# Swap by swap: a minibinder for an archaeal glycerol dehydrogenase

The target is an archaeal glycerol dehydrogenase.

Target sequence: MVKVLTKIFATPSKYVQGLGAINELGKHVKDLGKKAFIMGGPTAISLTEEFIRKSLKENGVEIVGINKTVKECTHEAINRLSKEGKDKGADVIIGVGGGKAVDTAKAVAWKMGGLPVAMVPTQCATNADASALSVVYTEKHEFVEYLVYPKHPELVLVDTNIVGRCPVKFLVQGMGDALACKFEAEACKASSSPSFLGGLATDAGLALAYVCFENLMKYGLLAKRAMEIGAVTPAVEKIIESIKLLSGVGWEVNGLAAAHAIHNGLTILPGLHGEHGEIVAFGTIAQLVLENRLPEEIYSIVDWCIKVGLPTTLSELGLAGVKKEDLMKAAEKACDPKDTMGNMPFSITPEMVLDAILVADSIGKERKKVLT

Starting binder: SEEKTYEFDGSVKKFKFEDDGDEVIFSFDDDGRIVWAEFDDDEDDVDVKVIKNDDKEIIYRVKYKDKTYIIIIRR

Here is the predicted structure of the unmutated complex.
């Protein structure tokens, strides 16, 4: 069916970022509810609980419960926490932690009738806190499904005293995922492919993707160096915003294409090492090869990845000995019609994906020799 | 389970050490508060508790598996 496609831009209602921002949590949450149910993992809750309790108390928001058992976004956890929240009379949900905690909080708020939800990330490996989507897994961390909501979180509050001092590996992972945002947005725009929101990219959405990329290239290495010594500099602030807000909104409103499809294809390989953003960074390089971009552009991206510590070779992903027939299976998976490879502005076969992966690997090996 | 004690002045930003082959990192804000505790691959199982916080010092108890650390920040 051919339909008239509109442009869609949808975001969290409010994004707050800065040193000490968690001390302002109650000021923002009081507009959302009066009875807060807080959830996350043990580490994230222990790092933030004193700040959260103080800020909510000062602003007249009652804490009806704090649950620190979230380890994975599972249907079991969603059901159990929704029941607890309902039994305690919560009217606002606060998710504290990384991607699994924020995804669980979104799902719980929705299951409780679409309650307001506030996100308090403690790390920057993911941008899940800004989206209207949760990824559900089993307790054994096997993918189950996406839950897609008709609304975004009402608040994303990022205290850079916390997120800007998280493990450096999370910054690198977040930058790897954010790297794809511009290139996949460009592909979806060129093919007129709708985003996950079901519409075309706005100029606002595209601008977020371009600013994200500019910040990564200009400040990514500086932010990494600062965080290695425990400093929260302007570069750290810009990269955290780029990961959490610019790519966090940008991927959802603009769409995904080959980089993420290749990530998904590679995940079937049993030897695979790497977190989501690390695999996406490699998938981005492979997308640039598929697009036949100029060597100067591809090499600059590969060199940046090497400098910030993102994988640029199959060996770095635990796939040094991978057989070509197994890579072909990954390439076939990347071309699954239900995935986003079809959002590329030209026809792509599994053979083309396989070749792009092998060429990306070859480029990565050569650039590492040049830069070391 | 053994308890280890570390003491810092309020200027500490990051403290990295090795314990039983594991790299451990504590990160502090400008007020001397622990804002992150890293143990190799298992950050979600760390419990950080403030056991004293006054004008002269903050004392934390950090638990990770069967290990306990007492962290004292002098102000």
């Amino acid at each position: 069916m051919v339909k008239v496609l509109t442009k869609i831009f949808a975001t969290p209602s409010k994004y707050v970022q800065g040193l000490g921002a968690i001390n302002e949590l109650g000021k923002h949450v009081k507009d959302l509810g009066k009875k807060a149910f807080i959830m996350g993992g043990p580490t994230a809750i222990s790092l933030t609980e004193e700040f959260i309790r103080k800020s909510l108390k000062e602003n007249g928001v009652e804490i009806v419960g704090i649950n620190k058992t979230v380890k994975e976004c599972t249907h079991e956890a969603i059901n159990r926490l929704s029941k607890e929240g309902k039994d305690k009379g919560a009217d606002v949900i606060i998710g504290v932690g990384g991607g699994k905690a924020v995804d669980t909080a979104k799902a719980v708020a929705w299951k409780m009738g679409g309650l307001p939800v506030a996100m308090v990330p403690t790390q920057c490996a993911t941008n899940a806190d800004a989206s209207a989507l949760s990824v559900v897994y089993t307790e054994k961390h096997e993918f189950v499904e996406y839950l897609v909501y008709p609304k975004h979180p009402e608040l994303v509050l990022v205290d850079t005293n916390i997120v800007g001092r998280c493990p450096v590996k999370f910054l690198v992972q977040g930058m790897g995922d954010a790297l794809a945002c511009k290139f996949e947005a460009e592909a979806c725009k060129a093919s007129s492919s709708p985003s996950f929101l079901g519409g075309l990219a706005t100029d606002a959405g595209l601008a977020l993707a371009y600013v994200c990329f500019e910040n990564l290239m200009k400040y990514g290495l500086l932010a990494k160096r600062a965080m290695e010594i425990g400093a929260v500099t302007p570069a750290v602030e810009k990269i955290i915003e780029s990961i959490k807000l610019l790519s966090g909104v940008g991927w959802e409103v603009n769409g995904l294409a080959a980089a993420h499809a290749i990530h998904n294809g590679l995940t079937i390989l049993p030897g695979l090492h790497g977190e989501h953003g690390e695999i996406v960074a490699f998938g981005t390089i492979a997308q640039l090869v598929l697009e036949n971009r100029l060597p100067e552009e591809i090499y600059s991206i590969v060199d940046w990845c090497i400098k910030v510590g993102l994988p640029t070779t199959l060996s770095e992903l635990g796939l040094a000995g991978v057989k070509k027939e197994d890579l072909m299976k990954a390439a076939e998976k990347a071309c699954d019609p239900k995935d986003t490879m079809g959002n590329m502005p030209f026809s792509i076969t599994p053979e083309m994906v396989l070749d792009a992966i092998l060429v990306a690997d070859s480029i990565g090996k050569e650039r590492k020799k040049v830069l070391t | 389970s053994e308890e280890k004690t570390y003491e810092f002045d309020g200027s500490v930003k990051k403290f990295k050490f090795e314990d039983d082959g594991d790299e451990v990192i504590f990160s502090f804000d400008d007020d001397g508060r622990i804002v992150w505790a890293e143990f190799d691959d298992d950050e979600d199982d760390v419990d950080v508790k403030v056991i004293k916080n006054d004008d002269k010092e903050i004392i934390y108890r950090v638990k990770y598996k069967d290990k306990t650390y007492i962290i004292i920040i002098r102000r």

Every structure here is modeled, and every statement about binding is a prediction drawn from those models rather than a measurement.

## Trial 1: K14V

Swapping K14, on the binder's second strand, for valine is predicted to impair binding. The lysine hydrogen bonds to the backbone of target M227, which valine's short hydrocarbon side chain cannot do. That loss is a plausible cause, although the variant cannot be placed reliably on the target. The starting design remains the current lead.

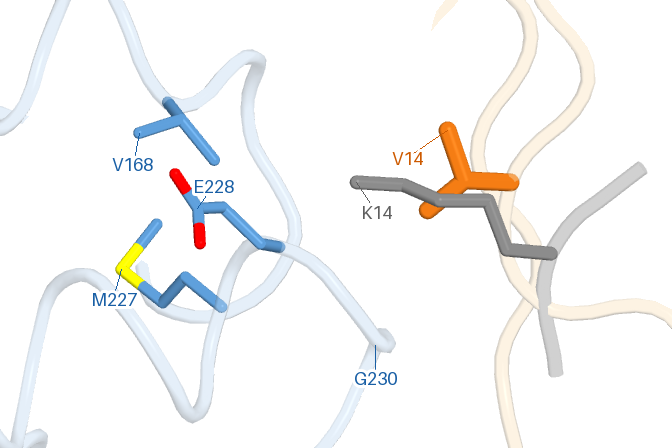
K14V beside target V168, M227, E228 and G230, with the old side chain in gray, the new one in orange and target residues in blue. Throughout, dashed lines are the polar contacts of just the one model drawn; the text counts only contacts that most of the models share.

## Trial 2: K13E

K13E reverses a charge in a binder loop and is predicted to impair binding severely. K13 sits near target R165, which is also positive, so on paper glutamate should turn repulsion into attraction. Yet the variant finds no convincing binding mode, and the contacts do not explain why.

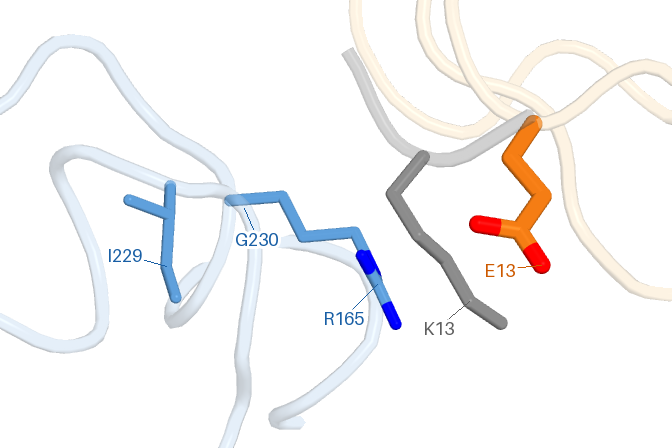
K13E with target R165, I229 and G230.

## Trial 3: W36V

On the binder's fourth strand, W36V is predicted to impair binding. The tryptophan lies against target L47, T122, Q123, R165, C166, P167 and F170. Valine is also hydrophobic but is probably too small to cover this broad patch. The variant's placement is too uncertain to show which contacts survive.

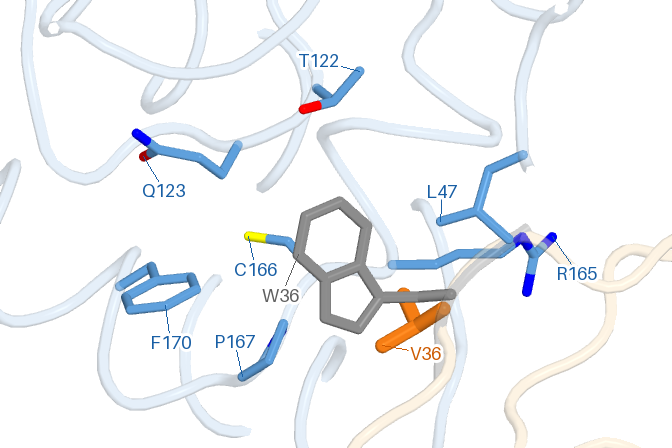
W36V among target L47, T122, Q123, R165, C166, P167 and F170.

## Trial 4: D29F

Putting phenylalanine in place of binder D29 is predicted to impair binding. The loop aspartate rests against target N161, a polar neighbor that may accommodate a bulky ring poorly. With no dependable model of the new complex, that remains an inference.

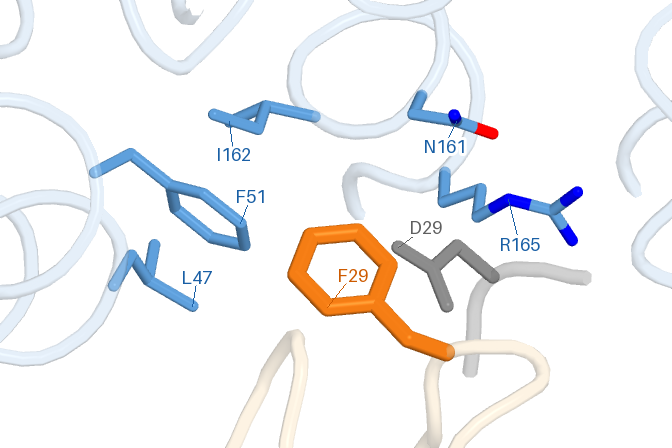
D29F near target L47, F51, N161, I162 and R165.

## Trial 5: D29E

At the same position, D29E is predicted to impair binding sharply. Glutamate keeps the charge and adds just one methylene, yet this variant has no reliable docking either. Since both replacements are larger than aspartate, space beside target N161 may be limited, though that does not explain why glutamate fares so badly.

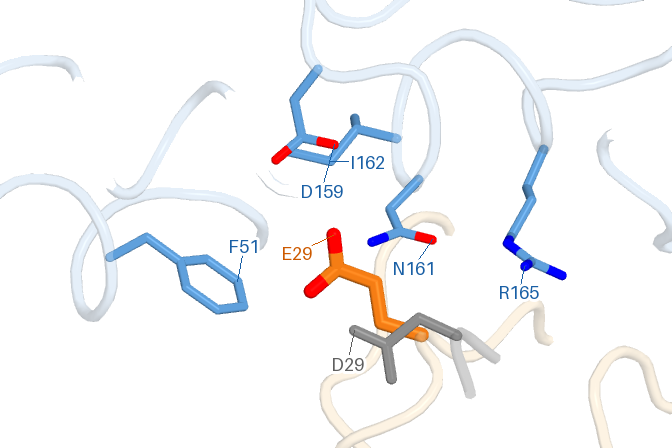
D29E laid onto the earlier design's pose, with target F51, D159, N161, I162 and R165.

## Trial 6: E43P

The binder loop swap E43P is predicted to improve binding. E43 makes a backbone hydrogen bond to target T43 and a salt bridge with target K169, whereas proline only grazes T43. The salt bridge between binder D45 and target K71 also disappears.

These losses do not account for a gain. One possibility is that proline, whose ring restricts the backbone, steadies the loop in a useful shape. E43P is carried forward in the current lead.

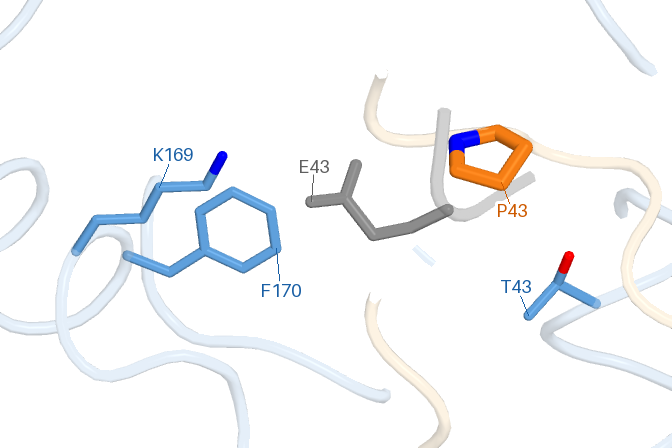
E43P with target T43, K169 and F170.

## Trial 7: K14V

Repeated with binder P43 in place, K14V is predicted to impair binding heavily. As before, it removes the side chain that hydrogen bonds to the backbone of target M227, and no trustworthy complex emerges. A setback in both backgrounds strengthens the case that this polar contact matters.

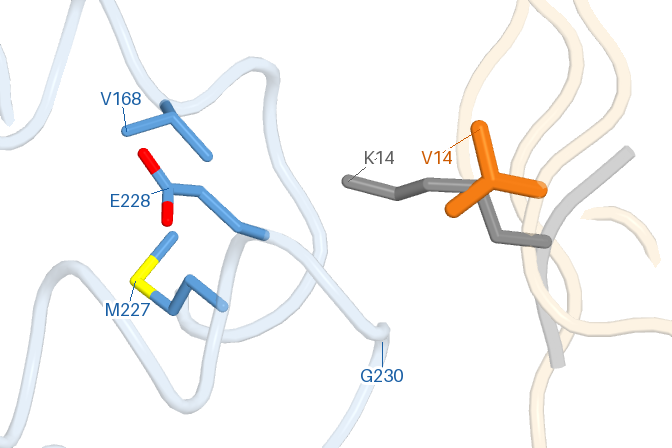
K14V alongside target V168, M227, E228 and G230.

## Trial 8: V46I

V46I is predicted to leave binding about the same. Binder V46 sits in a loop, with its backbone hydrogen bonded to target T43 and S46 and its side chain against T43. Isoleucine preserves all of this, and its extra carbon finds no new partner. The current lead keeps valine.

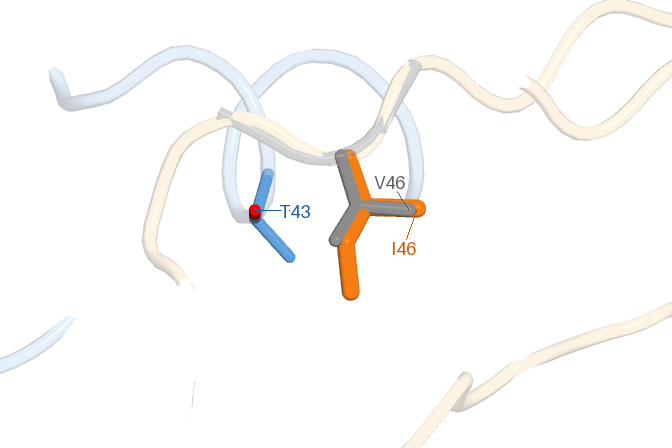
V46I next to target T43.

## Trial 9: E38M and V50L

Made together, E38M on the binder's fourth strand and V50L on its fifth are predicted to improve binding. E38 leans on target P167, and methionine extends that packing to target K169. A flexible nonpolar side chain should suit both a proline ring and the hydrocarbon stem of a lysine. Binder V50 only brushes target E50, and the leucine has no consistent contact in this model.

Elsewhere, binder S27 now lies against target R165 and hydrogen bonds to its backbone, while binder P43 gains a backbone hydrogen bond to target T43. In exchange, binder D42 loses a salt bridge with target K169, and binder D45 and V48 stop packing against target P42 and S46, respectively. Neither swap is tested alone, so the credit cannot be assigned. Both join the current lead.

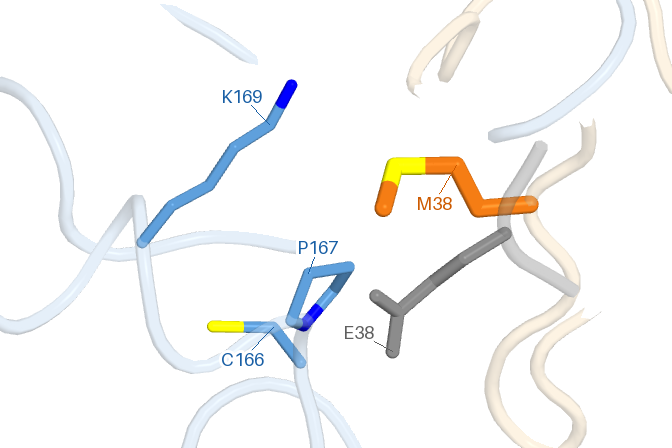
E38M with target C166, P167 and K169.

## Trial 10: V46L and V48N

Pairing V46L with V48N is predicted to impair binding greatly. In the current lead, binder V46 holds target T43 and S46 through backbone hydrogen bonds. Binder V48, on the fifth strand, bonds through its backbone to target S46 and nestles against target L47. Asparagine may be too polar for that leucine, and the different branching at position 46 could disturb the loop. The variant has no well-defined placement, and either swap could be responsible.

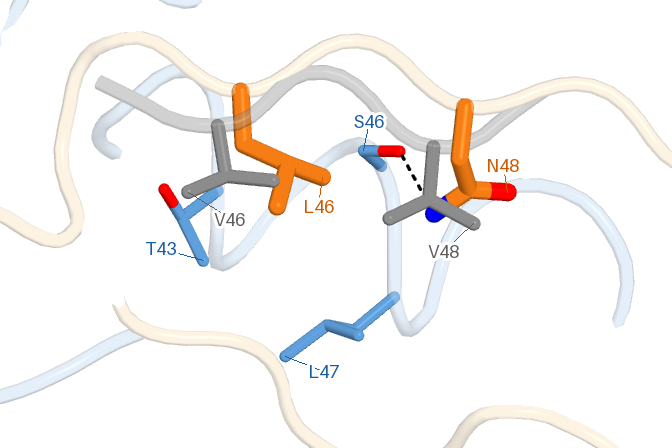
V46L and V48N beside target T43, S46 and L47.

## Trial 11: M38F

Changing binder M38 to phenylalanine is predicted to improve binding. The ring keeps methionine's contacts with target P167 and K169 and also reaches target F170, which binder P43 stops touching. A flat aromatic face probably covers this proline and phenylalanine surface better than a thin, flexible chain does. The current lead now carries F38, P43 and L50.

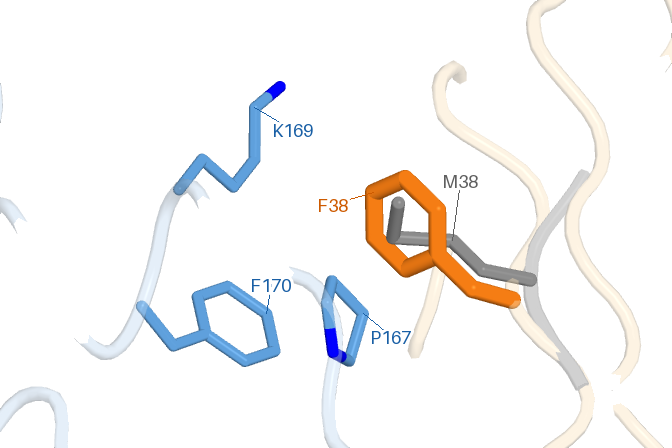
M38F with target P167, K169 and F170.

## Trial 12: W36L

W36L is predicted to impair binding drastically. In the current lead, binder W36 contacts target L47, T122, I162, R165, C166, P167 and F170, with hydrogen bonding to the backbone at T122 and I162. Leucine retains only the packing against C166 and P167, and a new contact between binder I25 and target P167 does not make up for it. The site appears to need the breadth of the indole ring, and perhaps its NH donor too.

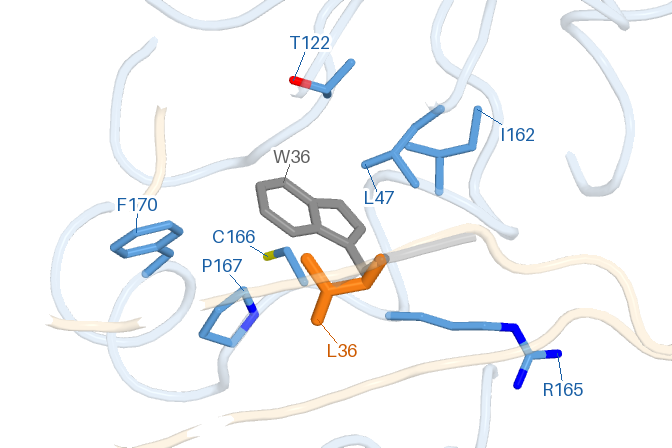
W36L surrounded by target L47, T122, I162, R165, C166, P167 and F170.

## Trial 13: V46I

Tried on the current lead, V46I is predicted to impair binding. Isoleucine again keeps valine's backbone hydrogen bonds to target T43 and S46 and its packing against T43, so the contacts offer no explanation. The binder has acquired F38 and L50 since trial 8, which suggests that tolerance for this swap depends on the surrounding sequence.

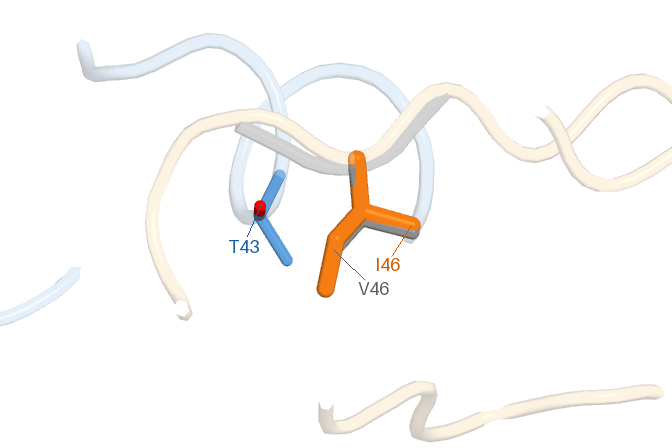
V46I beside target T43.

## Trial 14: R33V and V46L

The binder loop swaps R33V and V46L are together predicted to impair binding severely. R33 forms a salt bridge with target E50 and lies against target F51, while valine loses the bridge and hardly reaches the ring. L46 still packs against target T43 but keeps only part of the backbone hydrogen bonding there, and none to target S46.

Binder D44 also loses its hydrogen bonds to target T43, and binder K13 comes away from target G230. Contacts suffer around both swaps, so neither can be blamed alone.

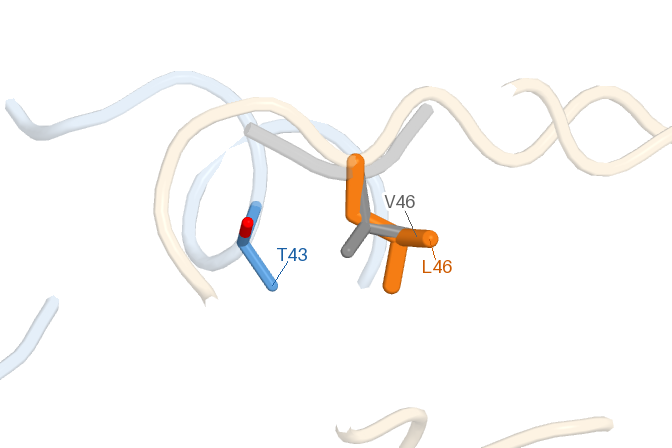
V46L next to target T43.

## Trial 15: W36Y and A37L

Combining W36Y and A37L on the binder's fourth strand is predicted to impair binding by a wide margin. Tyrosine is aromatic, but it is smaller than tryptophan and holds its hydrogen bond donor in a different place, so it may miss the backbone of target T122 and I162. Binder A37 only skims target T43 and L47, where leucine could cause crowding. The model gives no reliable arrangement, and the two effects cannot be separated.

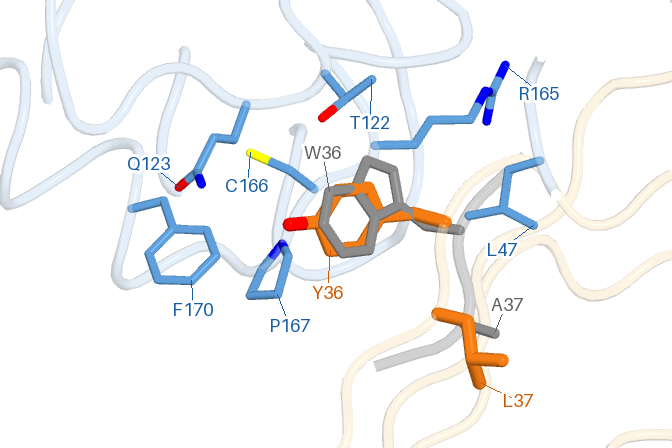
W36Y and A37L with target L47, T122, Q123, R165, C166, P167 and F170.

## The final design: E38F, E43P and V50L

The best design overall comes from trial 11. It has a confidently modeled interface and is predicted to bind far better than the start.

Final binder: SEEKTYEFDGSVKKFKFEDDGDEVIFSFDDDGRIVWAFFDDDPDDVDVKLIKNDDKEIIYRVKYKDKTYIIIIRR

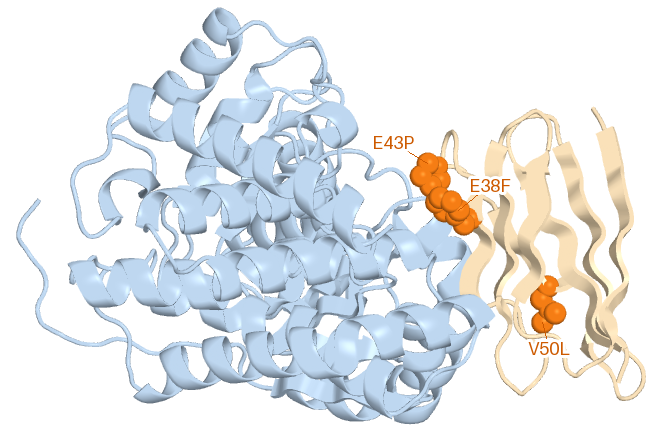
The whole final complex, with the target in pale blue, the binder in pale orange and the side chains changed by E38F, E43P and V50L as orange spheres.

## What this target wants from a binder

The predictions favor large aromatic side chains on the binder's fourth strand, facing target P167 and F170. That means tryptophan at position 36, for broad packing and hydrogen bonding to the target backbone, and phenylalanine at 38. The binder loop from 43 to 46 holds target T43 mainly through its backbone and does best with proline at 43 and valine at 46. Binder L50 touches target E50 in the final model, but its own contribution is untested.

Around this center, the predictions favor keeping the binder's charged residues: K13, K14 for the backbone of target M227 and E228, and the short D29 beside target N161. Binder R33, A37 and V48 also look worth keeping, although they are only changed in paired swaps. The changes to avoid are shrinking W36, enlarging D29 or V46, removing the polar reach of K14, and reversing the charge of K13 just because target R165 is nearby.